Client: The target is immunity protein 50 of a Pseudomonadota polymorphic toxin system: MTLHFLDFDYSEDEEGTGTWDAMASVPTDRLPELLAEITALLDWAHTEFGALRGPVETGGLWDYDLQCERDGLPLLALGFDIHERQIHPRPQSQPQAWVTLTLSLSGGPAFAAAFVDRFGAT

The starting antibody Fv is: VH: QVQLQESGAGLVKPSETLSLTCGVAGGSISSHNLSWIRQPPGKGLEWIGEIYRSERTYYNPSLKSRVTISVDTSKSQFSLKLSSVTAADTAVYYCARNSDDLPDRRYFAYWGQGTLVTVSS VL: DIQMTQSPSILSASVGDRVTITCRASQSILDYDAWYQQKPGKAPTLVIYDATSLQSGVPSRFSGTESGTEFTLTISSLQPDDFATYYCQQYLFHPYTFGQGTKLEIK

Where do they meet?

Consultant: Mainly along the target's helical stretch from Glu33 to Glu48, plus His83, Arg85 and Arg118. All structures here are computed, and every binding outcome is predicted from them rather than measured. HC and LC mark the antibody's heavy and light chains, unmarked residues are the target's, and numbering is sequential along each chain.

Client: HC Arg56 grazes His46. What does HC Arg56→Thr do?

Consultant: Predicted binding is improved, making this mutant the incumbent, the design to beat. Threonine has no lasting target contact, so the contacts leave the gain unexplained.

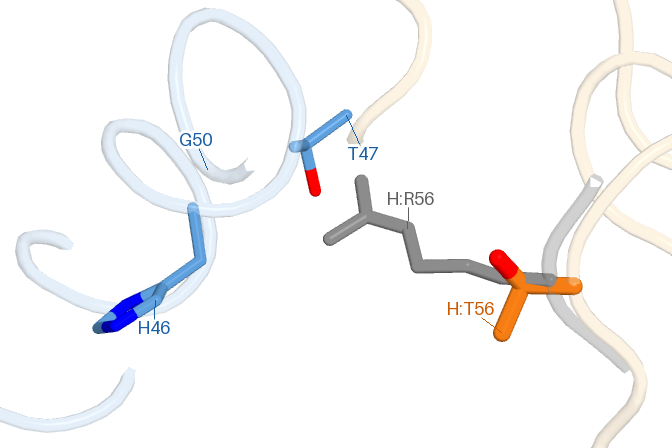
HC Arg56→Thr near His46, Thr47 and Gly50, with the old side chain gray, the new one orange and target residues blue. Dashes in these pictures mark polar contacts in a single prediction; the text goes by what most predictions agree on, which may be fewer bonds.

Client: And HC Asp104→Asn + LC Tyr91→Asn? The aspartate rests against Trp44 and forms a salt bridge with Arg118; the tyrosine has no regular partner.

Consultant: Predicted binding is greatly reduced, and no reliable pose emerges. Neutral asparagine cannot keep the salt bridge, a plausible cause, though either substitution could be responsible.

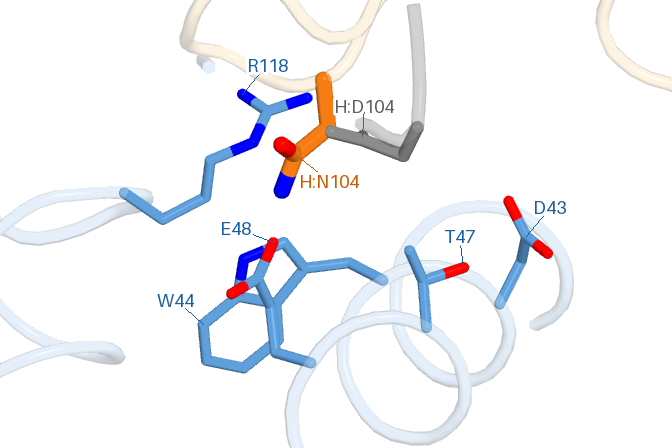
HC Asp104→Asn, overlaid on the incumbent's pose near Trp44 and Arg118.

Client: What about HC Thr56→Arg + LC Asp33→Leu? Neither current residue consistently reaches the target.

Consultant: Predicted binding is essentially unchanged, so the incumbent stays. The arginine brushes Gly50, Ala51 and Ile82, the leucine finds no steady partner, and LC His94 loses a hydrogen bond to Arg85. The effects may be small or may cancel.

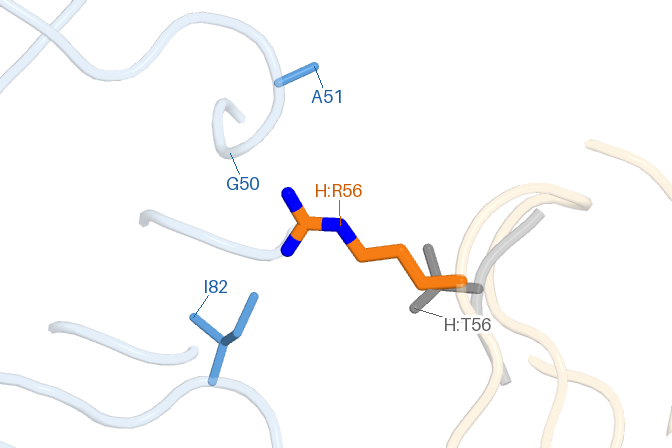
HC Thr56→Arg beside Gly50, Ala51 and Ile82.

Client: LC Ser28 lies against Glu33. How does LC Ser28→Lys fare?

Consultant: It sharply reduces predicted binding and leaves the pose uncertain. Lysine beside glutamate looks attractive, but this spot may lack room for a long side chain.

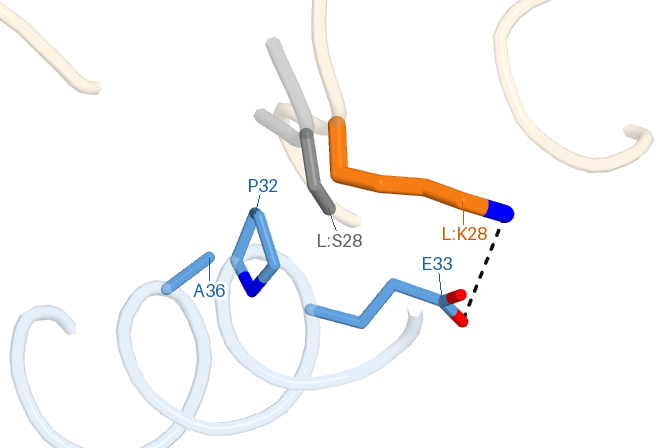
LC Ser28→Lys near Pro32, Glu33 and Ala36.

Client: Take HC Thr56→Arg + LC Tyr96→Leu. The threonine has no stable contact, and the tyrosine only skims Arg85.

Consultant: This pair improves predicted binding and becomes the incumbent. The arginine lightly touches Gly50 and Ala51, the leucine makes no lasting contact, and LC Phe93 loses its packing against Ala36. None of that explains the gain. A smaller residue at LC 96 might let nearby loops settle, but that substitution is not tested alone.

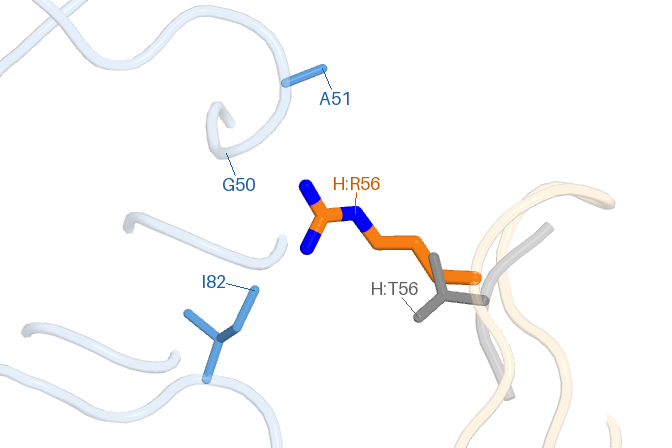
HC Thr56→Arg with Gly50, Ala51 and Ile82.

Client: What of HC Tyr52→Phe + LC Leu30→Ser? The tyrosine sits against Thr47, the leucine against Ala36 and Glu37.

Consultant: Predicted binding is much reduced, with no dependable pose. Phenylalanine lacks the hydroxyl available for hydrogen bonding, and serine offers little nonpolar surface to the helix. Either loss could matter.

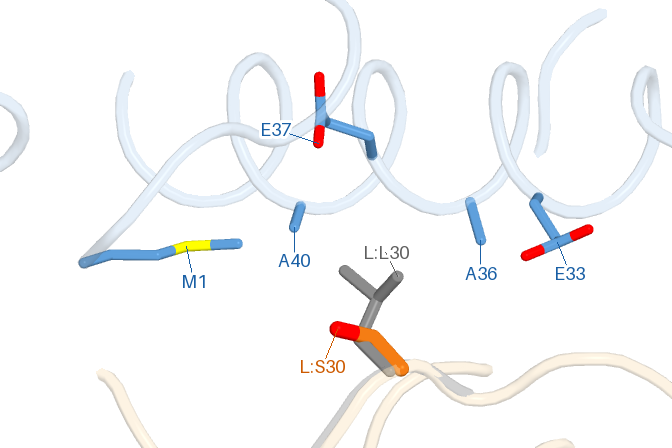
LC Leu30→Ser, overlaid on the incumbent's pose near Ala36 and Glu37.

Client: And HC Asp104→Asn + LC Leu92→Phe? The aspartate touches Trp44 and Thr47 and pairs with Arg118, but lies near the similarly charged Asp43 and Glu48. The leucine covers Ala36, Thr39 and Ala40.

Consultant: The result is a large reduction in predicted binding, without a trustworthy pose. Any relief of repulsion may be outweighed by losing the salt bridge, or the phenyl ring may crowd the helix.

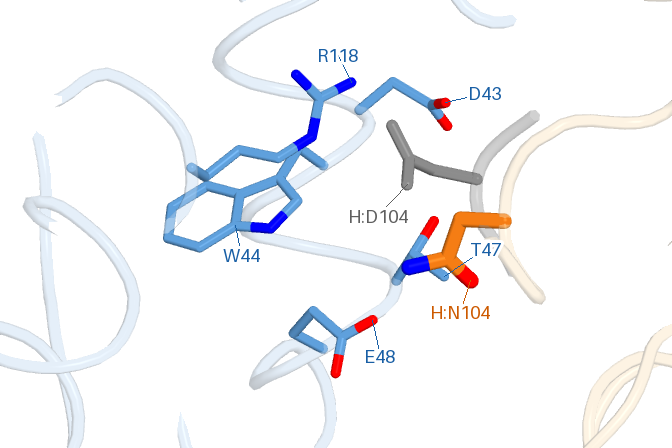
HC Asp104→Asn, overlaid on the incumbent's pose among Asp43, Trp44, Glu48 and Arg118.

Client: How about HC Asn33→Tyr + HC Leu102→Glu? The asparagine has no steady contact, while the leucine leans on Arg118.

Consultant: Predicted binding is improved, and both substitutions pass into the incumbent. The tyrosine packs against Thr47 and hydrogen-bonds to it, while the glutamate holds no contact, even with Arg118. LC Phe93 regains Ala36, although the HC Arg53 salt bridge to Glu48, the HC Arg106 hydrogen bond to Thr47 and the LC Leu92 contact with Thr39 disappear. The new grip on Thr47 may compensate, but the two substitutions' contributions cannot be separated.

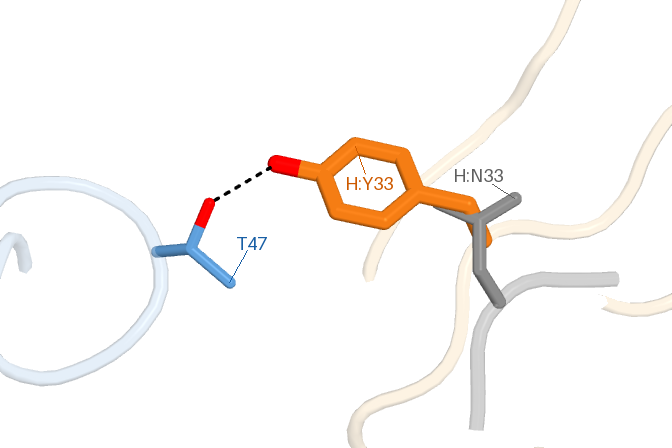
HC Asn33→Tyr beside Thr47.

Client: What happens with HC Thr57→Asn + LC Phe93→Gln? The threonine just reaches His83, and the phenylalanine lies on Ala36 and Thr39.

Consultant: Predicted binding is strongly reduced. Asparagine keeps the faint His83 contact, while glutamine leaves the helix and merely brushes Arg85 and Arg90. Lost aromatic packing is a likely reason, though both substitutions could contribute.

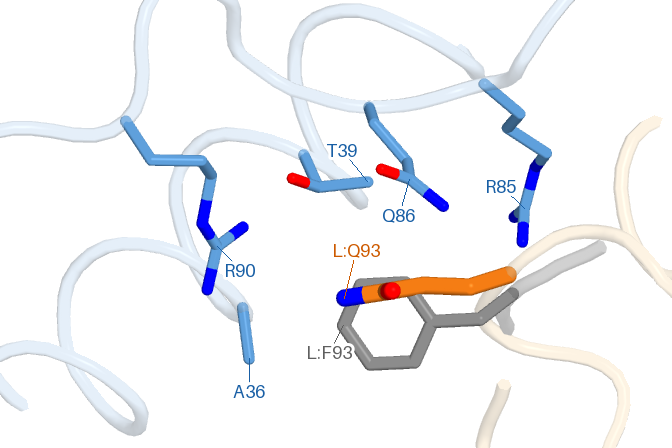
LC Phe93→Gln with Ala36, Thr39, Arg85 and Arg90.

Client: And LC Leu30→Ala, where the leucine meets Ala36 and Glu37?

Consultant: That alone greatly reduces predicted binding, and the antibody cannot be placed with confidence. A methyl group is probably too short to replace leucine's packing.

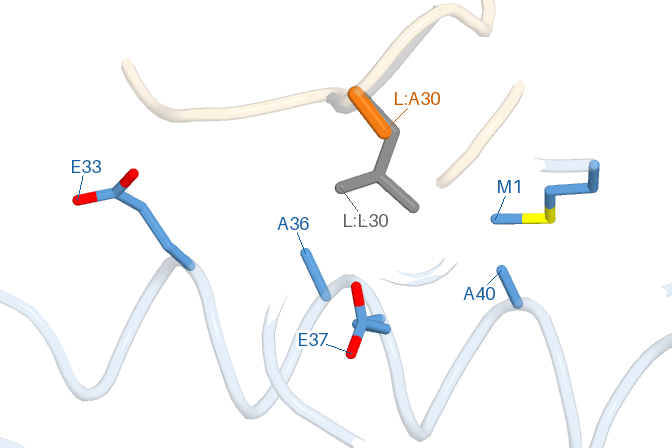
LC Leu30→Ala, overlaid on the incumbent's pose near Ala36 and Glu37.

Client: Consider HC Arg106→Pro + LC Leu30→Ile. The arginine forms a salt bridge with Asp43 and touches Arg85 despite their like charges; the leucine covers Ala36 and Glu37.

Consultant: Here predicted binding is reduced. The antibody adopts a different pose, with isoleucine against His4, Glu33 and Glu37 and proline lacking a stable contact. The missing salt bridge, proline's constrained backbone or isoleucine's different branching could each contribute.

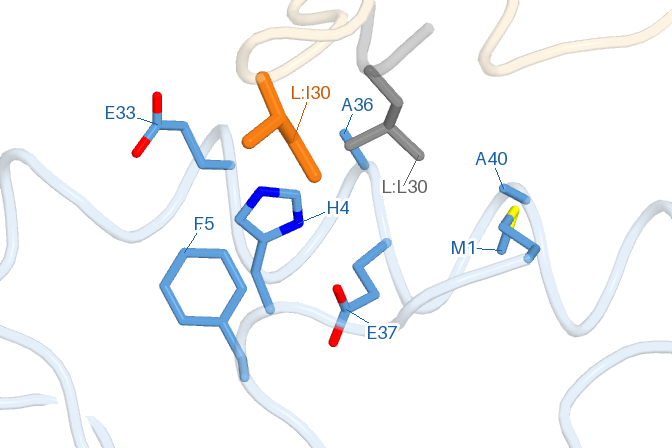
LC Leu30→Ile with His4, Glu33, Ala36 and Glu37.

Client: What about HC Arg105→Leu + LC Ser28→Lys? The arginine is near the positive Arg118, and the serine touches Glu33.

Consultant: Predicted binding is heavily reduced, with no clear pose. The lysine is unfavorable alone and may account for this too, so the value of removing the arginine's charge remains unknown.

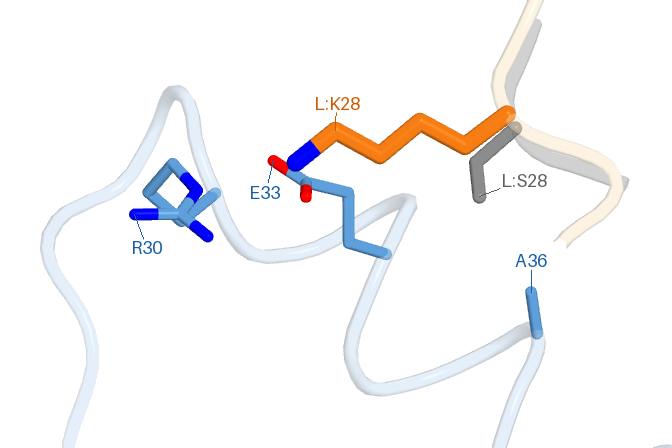
LC Ser28→Lys, overlaid on the incumbent's pose near Arg30, Glu33 and Ala36.

Client: And HC Asp104→Trp, replacing the residue that contacts Trp44, Thr47 and Arg118?

Consultant: It reduces predicted binding severely, leaving the pose unresolved. Tryptophan removes the charge and adds bulk. Together with the asparagine mutants, this suggests that the position favors a small acidic residue.

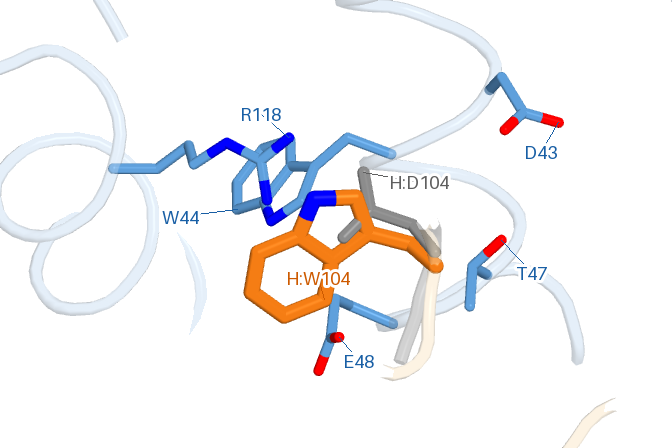
HC Asp104→Trp, overlaid on the incumbent's pose near Trp44, Thr47 and Arg118.

Client: How does LC Leu30→Ala + LC His94→Phe do? The leucine rests on Ala36 and Glu37; the histidine touches Arg85 and hydrogen-bonds to the His83 backbone.

Consultant: Predicted binding is greatly reduced, and no convincing pose appears. Phenylalanine's ring cannot form that hydrogen bond, but the alanine is costly by itself, so the histidine's importance is unsettled.

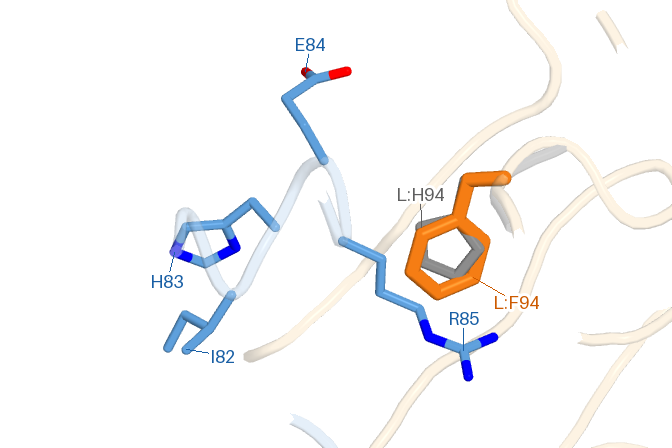
LC His94→Phe, overlaid on the incumbent's pose near His83 and Arg85.

Client: Which design ranks highest overall?

Consultant: The one carrying HC Asn33→Tyr + HC Leu102→Glu + LC Tyr96→Leu, with HC Arg56 as in the start. Its predicted binding is greatly improved over the starting design, and its interface is modeled with confidence.

Its sequence is: VH: QVQLQESGAGLVKPSETLSLTCGVAGGSISSHYLSWIRQPPGKGLEWIGEIYRSERTYYNPSLKSRVTISVDTSKSQFSLKLSSVTAADTAVYYCARNSDDEPDRRYFAYWGQGTLVTVSS VL: DIQMTQSPSILSASVGDRVTITCRASQSILDYDAWYQQKPGKAPTLVIYDATSLQSGVPSRFSGTESGTEFTLTISSLQPDDFATYYCQQYLFHPLTFGQGTKLEIK

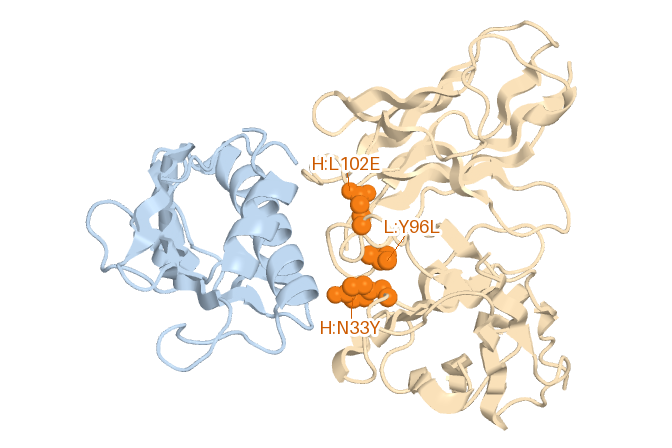
The final complex, with the target pale blue, the binder pale orange and side chains that differ from the start as orange spheres.

Client: So what does this target want from a binder?

Consultant: The predictions favor nonpolar and aromatic packing along the helix from Ala36 to Ala40, supplied by LC Leu30, LC Tyr32, LC Leu92 and LC Phe93, with small LC Ser28 beside Glu33. Around Thr47 they favor rings that also hydrogen-bond, HC Tyr33 and HC Tyr52. Opposite charges pair HC Asp104 with Arg118 and HC Arg106 with Asp43, while HC Tyr58 and LC His94 meet His83.

Single substitutions argue most clearly against lysine at LC 28, alanine at LC 30 and tryptophan at HC 104. Paired ones suggest, less firmly, that a design should avoid breaking either salt bridge or trading the LC Phe93 ring for a polar side chain.